# Editing a nanobody against a Paenibacillus mucilaginosus XRE family transcriptional regulator

Target sequence: MVGVKKAVIKKEVLLSEMKRKKVLSMKELASNTGISQSTLSLIMNGKRSPGSKVIGSMIAYFECSFERLFFYDTPLTKVNNK

Starting nanobody, numbered sequentially along the chain: EVQLVESGGGVVQPGGSLRLSCAASGSIYSDNFMAWYRQAPGKQRELVALINSDGNAFSADSVKGRFTISRVNAKDTVYLQMNSLRPEDTALYYCYMFQGRGDDVSVYWGQGTLVTVSS

The predicted pose of the binder on its target:
Amino acid sequence: MVGVKKAVIKKEVLLSEMKRKKVLSMKELASNTGISQSTLSLIMNGKRSPGSKVIGSMIAYFECSFERLFFYDTPLTKVNNK
Amino acid sequence: EVQLVESGGGVVQPGGSLRLSCAASGSIYSDNFMAWYRQAPGKQRELVALINSDGNAFSADSVKGRFTISRVNAKDTVYLQMNSLRPEDTALYYCYMFQGRGDDVSVYWGQGTLVTVSS
Repeated sequence: MVGVKKAVIKKEVLLSEMKRKKVLSMKELASNTGISQSTLSLIMNGKRSPGSKVIGSMIAYFECSFERLFFYDTPLTKVNNK
Repeated sequence: EVQLVESGGGVVQPGGSLRLSCAASGSIYSDNFMAWYRQAPGKQRELVALINSDGNAFSADSVKGRFTISRVNAKDTVYLQMNSLRPEDTALYYCYMFQGRGDDVSVYWGQGTLVTVSS
């Protein structure tokens, strides 16, 4: 069994992609992706991990790879075994 | 765990059509998306089309208007209808699934199905 993983958004990359697409606000991003503005706010503040619907919508909107905008984090394991 | 099995690849002439299928089996969450990626020899793997579990779909600009992704959630199966095929569509096509939320997310890849478009 593979350990659980948590998707984490790369905030600076998201902002860069928004600038490239001329998306000027999270409200506009929400409108363009179909993701609620409250969900986007929670994700950007680190209070919610993006799920499959959010990830799929962003990948589709920005036409990029998962690895462009996101990485995996392992929240169950502290880095003790360096 | 989830297994993805692609089918429907083959050899077709330019202008022809193919329909790819990908059946997912195993522990499938309702929150997921499925996608098709492709990789031509010597090129990077690229997103072709993506569909969320609620049916919202996207296709890359390079295939827009020619390829249509669809899914049947009751069968955990995604399809890629490929019309007006061109030689540059020649590639190994991979099924992809992302599922889960919070601290329990997973990515799965299929083995790939080969599409060859040649005159």

All structures and binding changes were predicted computationally, and none was confirmed by measurement.

## Design 1: Phe58Tyr and Tyr96Thr

Against the target, Phe58Tyr with Tyr96Thr made for a worse predicted binder than the starting parent sequence. Phe58 in CDR2 had rested against target Ala60 and Glu63, while Tyr96 in CDR3 grazed target Phe66. The variant could not be placed reliably, and neither edit could be blamed alone.

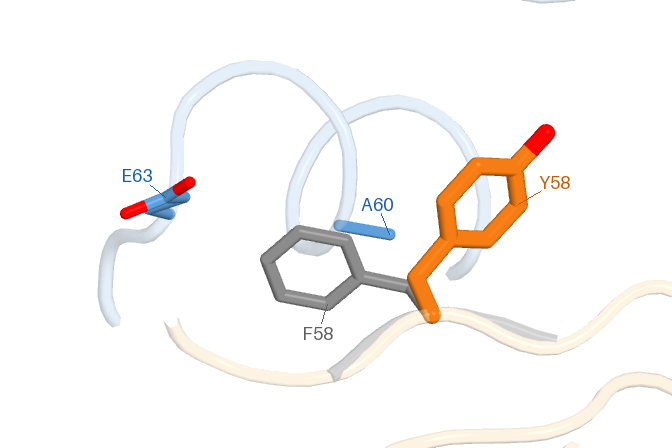
Phe58Tyr overlaid on the parent pose, with the old side chain gray, the new one orange, and target Ala60 and Glu63 blue. These views use one predicted model apiece and draw its polar contacts as dashes; the text counts only contacts that most of the models share.

## Design 2: Phe33Tyr and Asn52Tyr

Note: Phe33Tyr with Asn52Tyr was expected to weaken the complex. Phe33 in CDR1 had covered Ser52, Ile55 and Gly56 on a target helix, and Asn52 in CDR2 brushed target Lys53. Added bulk may have crowded this surface, but the new contacts were uncertain.

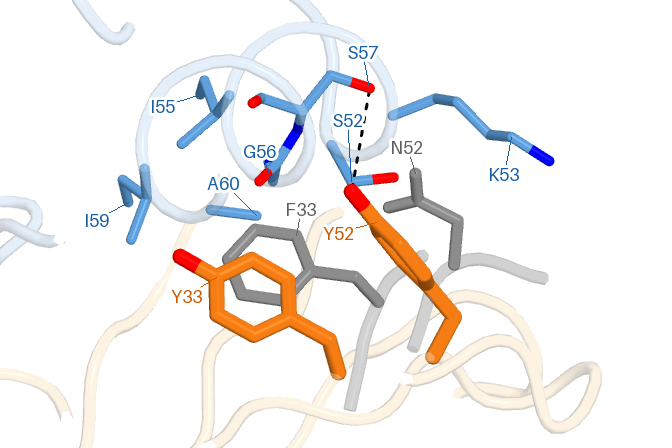
Phe33Tyr and Asn52Tyr with target Ser52, Lys53, Ile55 and Gly56.

## Design 3: Leu50Lys

Predicted binding strength for Leu50Lys seemed lower than for the parent sequence. Leu50 in CDR2 had nestled against target Gly56 and Ile59. No dependable pose emerged, but burying a charge against that nonpolar patch would probably be costly.

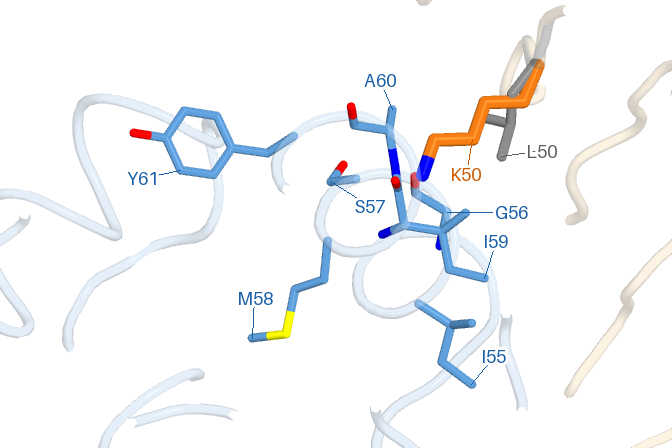
Leu50Lys overlaid on the parent pose, with target Gly56 and Ile59.

## Design 4: Ser106Asp

Following Ser106Asp, the target was predicted to be bound about as well as by the parent sequence, which was retained. This CDR3 residue traded a glancing contact with target Tyr72 for one with target Lys5, apparently too marginal for the opposite charges to help.

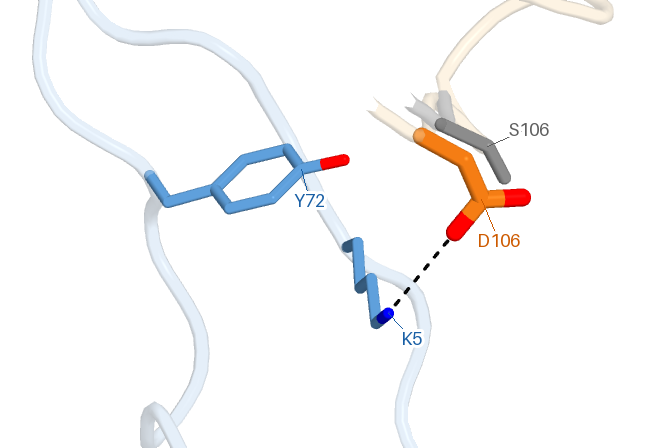
Ser106Asp with target Lys5 and Tyr72.

## Design 5: Phe33Tyr

Phe33Tyr alone made for an essentially unchanged binder in the prediction and was not kept. Its placement was uncertain, but tyrosine preserved the ring that had covered target Ser52, Ile55 and Gly56. This implicated Asn52Tyr, alone or in combination, in the loss in design 2.

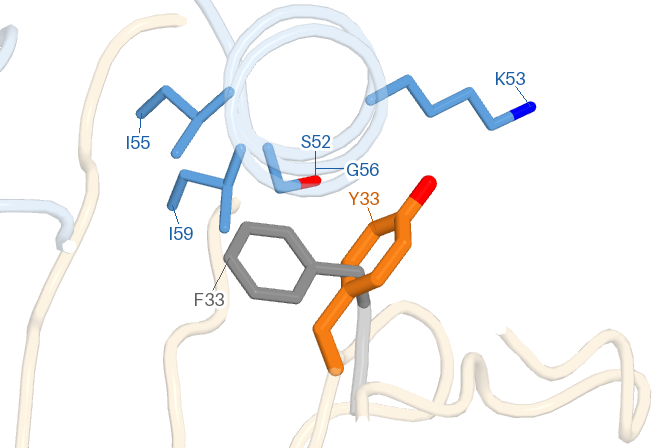
Phe33Tyr with target Ser52, Ile55 and Gly56.

## Design 6: Asn32Phe and Phe58Trp

Note: Asn32Phe with Phe58Trp was expected to leave the complex about unchanged, and the parent sequence stayed. Asn32 in CDR1 had only skimmed target Ser52. Tryptophan might have replaced Phe58 against target Ala60 and Glu63, though the pose was unresolved and the edits could have offset each other.

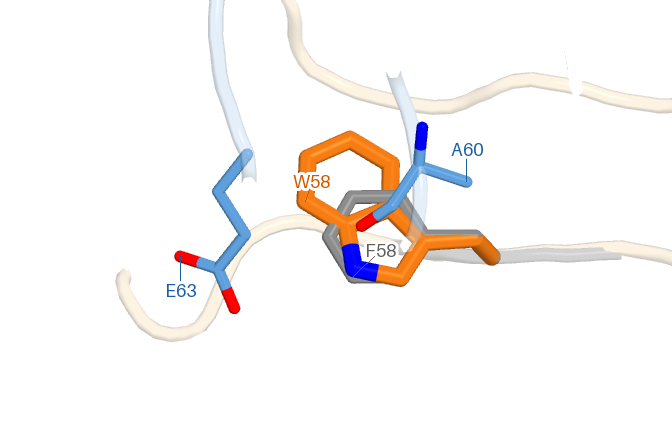
Phe58Trp overlaid on the parent pose, with target Ala60 and Glu63.

## Design 7: Phe33Ile

Computed binding strength for Phe33Ile was lower than for the parent sequence. The new contacts could not be established. Since tyrosine was tolerated, the target helix around Gly56 seemed to prefer a flat ring to a branched hydrophobic group.

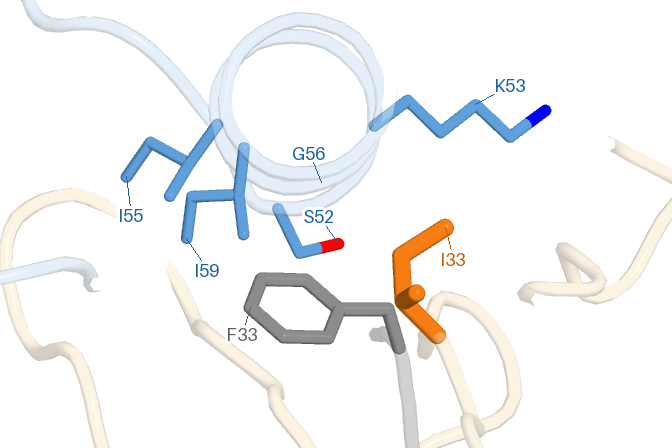
Phe33Ile with target Ser52, Ile55 and Gly56.

## Design 8: Leu50Ile and Gly102Leu

Following Leu50Ile and Gly102Leu, the target was predicted to be bound worse than by the parent sequence. Isoleucine moved the branch point of the side chain facing target Gly56 and Ile59, while leucine restricted CDR3 where Gly102 had grazed target Ser49. Either could have hurt, and no trustworthy pose distinguished them.

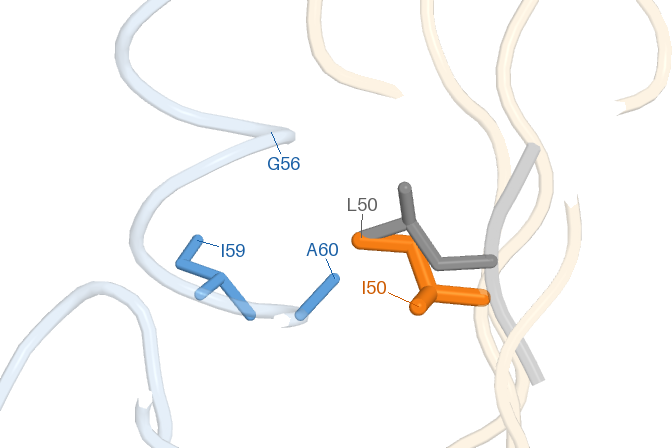
Leu50Ile with target Gly56, Ile59 and Ala60.

## Design 9: Leu50Asn and Asp104Glu

Against the target, Leu50Asn with Asp104Glu made for a worse modelled binder. A polar amide replaced the leucine facing target Gly56 and Ile59, and the CDR3 acid that had touched target Val4 grew longer. Their separate effects and new contacts remained unknown.

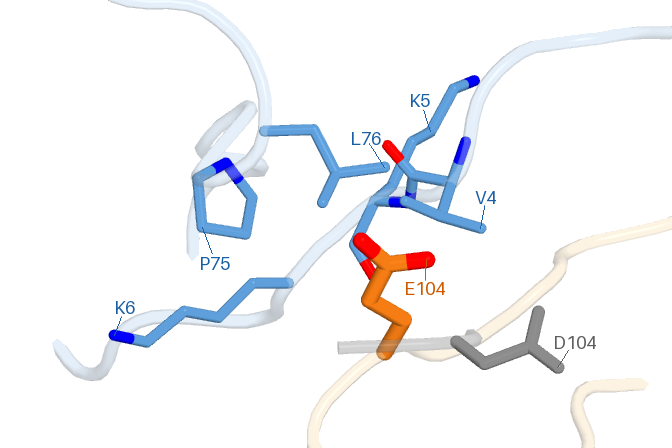
Asp104Glu overlaid on the parent pose, with target Val4, Lys5 and Lys6.

## Design 10: Leu50Phe

Note: Leu50Phe was expected to weaken the complex. The geometry was uncertain, but the ring may have been too large for leucine's place beside target Gly56 and Ile59. Hydrophobicity alone appeared insufficient.

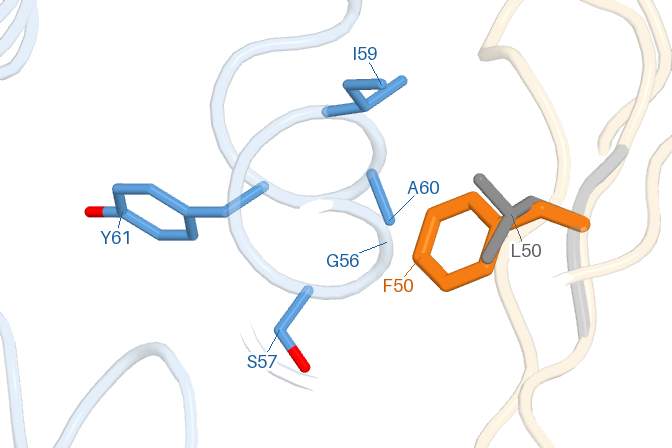
Leu50Phe overlaid on the parent pose, with target Gly56 and Ile59.

## Design 11: Phe58Leu

Predicted binding strength for Phe58Leu seemed lower than for the parent sequence. Leucine perhaps covered target Ala60 and Glu63 less fully, although no reliable pose showed this. A ring was no guarantee either, since the pair containing Phe58Tyr had also lost ground.

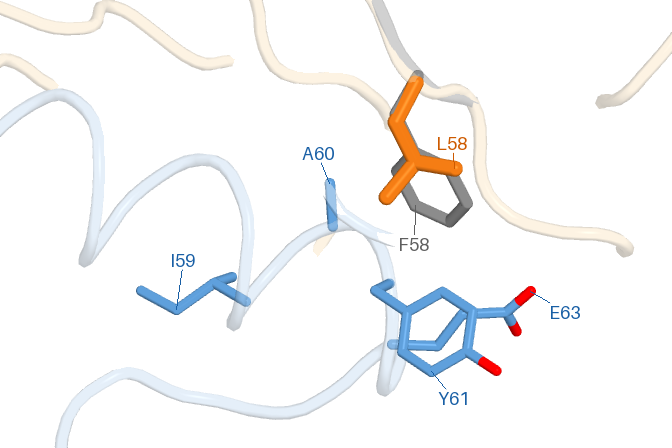
Phe58Leu overlaid on the parent pose, with target Ala60 and Glu63.

## Design 12: Asp103Gln and Ser106Val

Following Asp103Gln and Ser106Val, the target was expected to be bound worse than by the parent sequence. In CDR3, Asp103 had lightly touched target Val4, Lys5, Lys6 and Ser49, and Ser106 had brushed target Tyr72. Losing an acid near lysines might have mattered, but the edits were paired and the pose unclear.

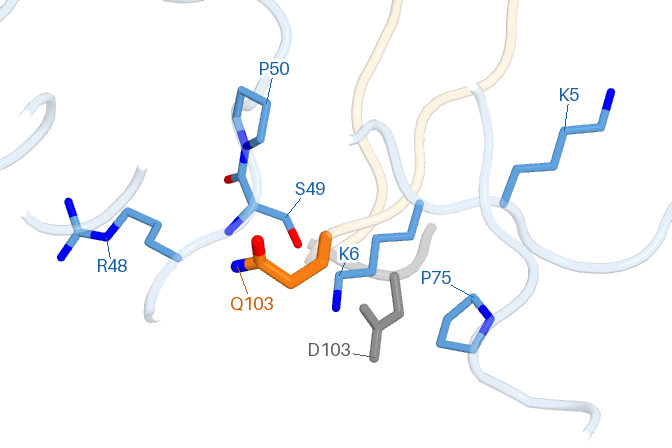
Asp103Gln overlaid on the parent pose, with target Lys5, Lys6 and Ser49.

## Design 13: Asp54Thr

Against the target, Asp54Thr made for a worse predicted binder. Asp54 in CDR2 had formed a salt bridge with target Lys53. Threonine could not be positioned with confidence, but its lack of charge was a likely cause.

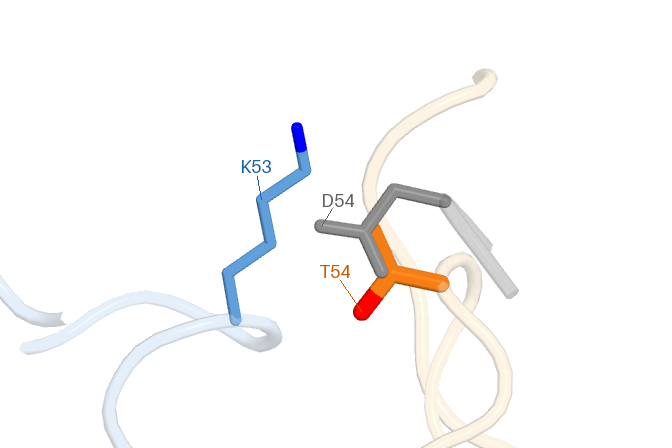
Asp54Thr with target Lys53.

## Design 14: Asp31Ala

Note: Asp31Ala was expected to weaken the complex. Asp31 in CDR1 had hydrogen-bonded to target Ser52 through its backbone, as alanine also could. With no settled pose for the variant, the contacts did not explain the loss.

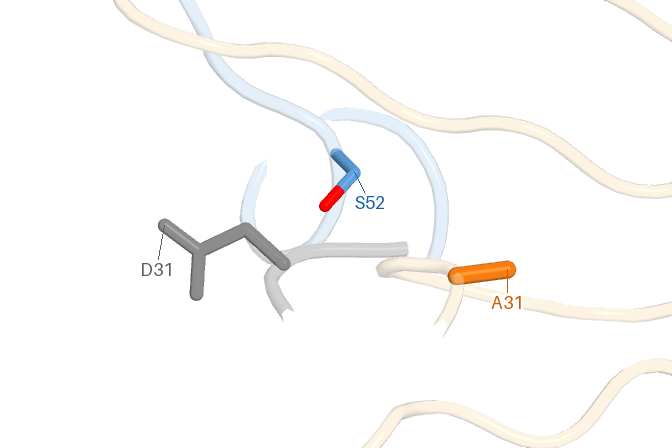
Asp31Ala overlaid on the parent pose, with target Ser52.

## Design 15: Asp54Tyr

Modelled binding strength for Asp54Tyr was lower than for the parent sequence. Its contacts were undetermined, but both a small and a large neutral residue had now fallen short, suggesting that target Lys53 favored a negative partner.

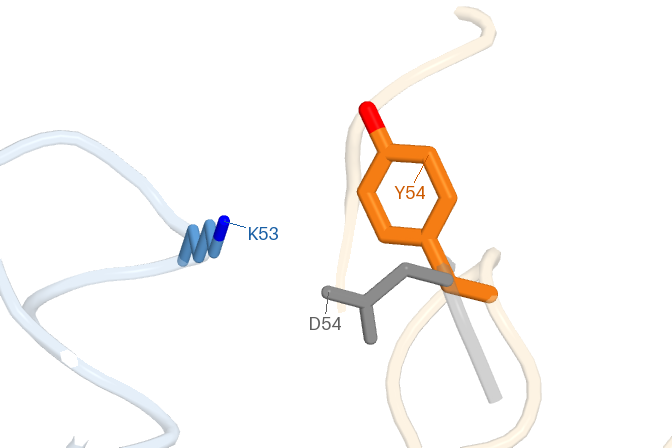
Asp54Tyr with target Lys53.

## Design 16: Gln99Arg and Gly100Ser

Following Gln99Arg and Gly100Ser, the target was predicted to be bound far better than by the parent sequence, until then still the starting nanobody. Neither CDR3 position held a persistent target contact before or after, so direct contacts did not explain the gain. The pair may have reshaped or steadied the loop. Both edits entered the parent sequence.

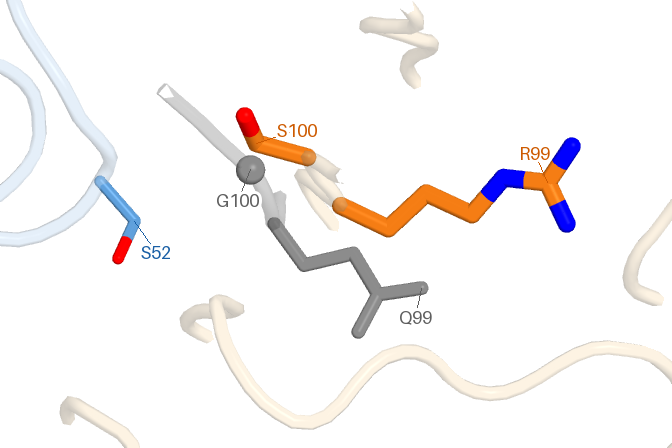
Gln99Arg and Gly100Ser with target Ser52.

## Design 17: Val107Thr

Against the target, Val107Thr made for a better predicted binder and was carried forward. In the updated parent sequence, Val107 in CDR3 had leaned on target Phe66 and hydrogen-bonded through its backbone to target Tyr72. Similarly shaped threonine kept both contacts and added a hydrogen bond to that tyrosine, so its hydroxyl plausibly supplied the gain.

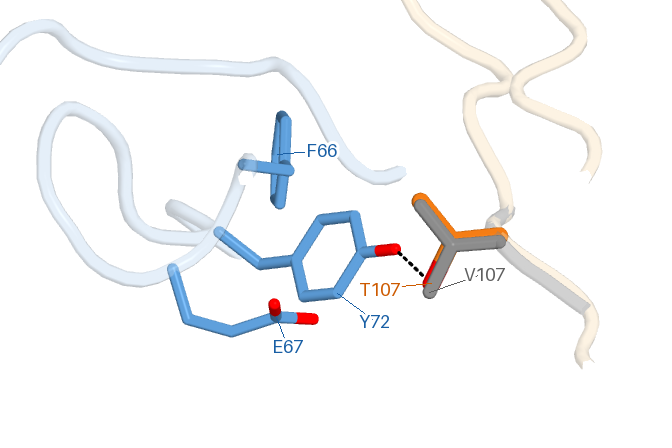
Val107Thr with target Phe66, Glu67 and Tyr72.

## Design 18: Asn32Asp and Leu50Thr

Note: Asn32Asp with Leu50Thr was expected to weaken the complex greatly, and the pair was dropped. The nanobody adopted a different pose. Asn32 had made a backbone hydrogen bond to target Ser52, whereas Asp32 held no lasting contact. Thr50 lost leucine's packing against target Gly56 and Ile59 and merely grazed target Lys53. Either edit could have driven the shift.

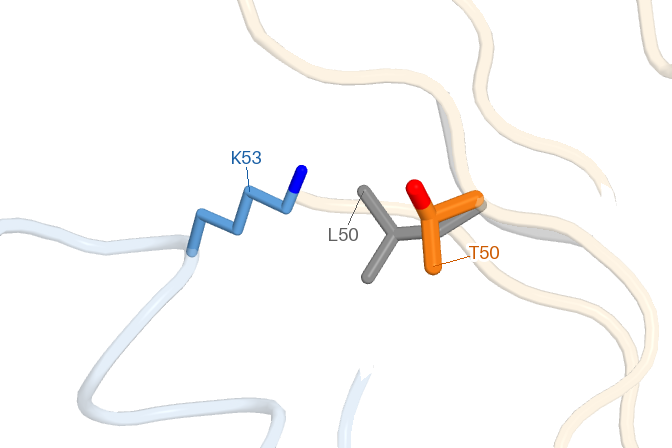
Leu50Thr with target Lys53, the parent nanobody overlaid on the new pose.

## The resulting nanobody

Design 17, carrying Gln99Arg, Gly100Ser and Val107Thr, was best overall. It was predicted to bind far better than the start, with moderate confidence in its interface.

Final sequence: EVQLVESGGGVVQPGGSLRLSCAASGSIYSDNFMAWYRQAPGKQRELVALINSDGNAFSADSVKGRFTISRVNAKDTVYLQMNSLRPEDTALYYCYMFRSRGDDVSTYWGQGTLVTVSS

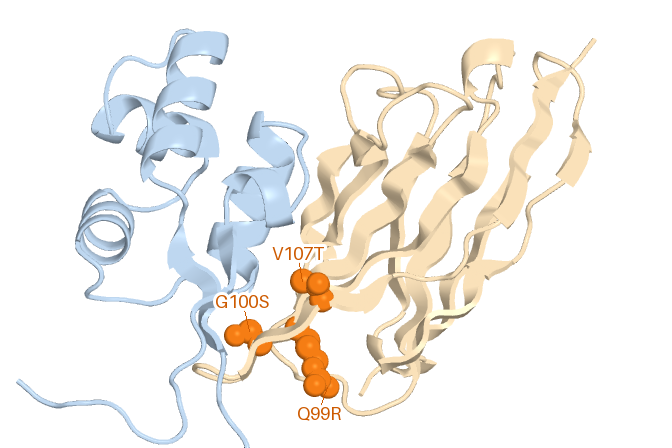
The final complex, with the target pale blue, the nanobody pale orange and side chains differing from the start as orange spheres.

## What the predictions favored

Against the target helix bearing Ile55, Gly56, Ile59 and Ala60, the predictions favored closely fitted nonpolar surfaces: phenylalanine or tyrosine at binder position 33, leucine at 50 and phenylalanine at 58, where tryptophan was possibly tolerated. Binder Leu47 and Phe98 also lay against this helix but were never edited.

The favored polar groups were binder Asp54 opposite target Lys53, and binder Asp31, whose side chain hydrogen-bonded to target Ser52 in the final model. In CDR3, residues 103 to 105 paired backbone to backbone with target Lys5, and Thr107 combined packing against target Phe66 with hydrogen bonds to target Tyr72. Binder Arg99 and Ser100 were favored together, apparently acting indirectly.

The predictions argued against neutral replacements for binder Asp54, alanine at 31, and aliphatic replacements for the rings at 33 and 58. Every design that replaced binder Leu50, alone or alongside another edit, was predicted to bind worse.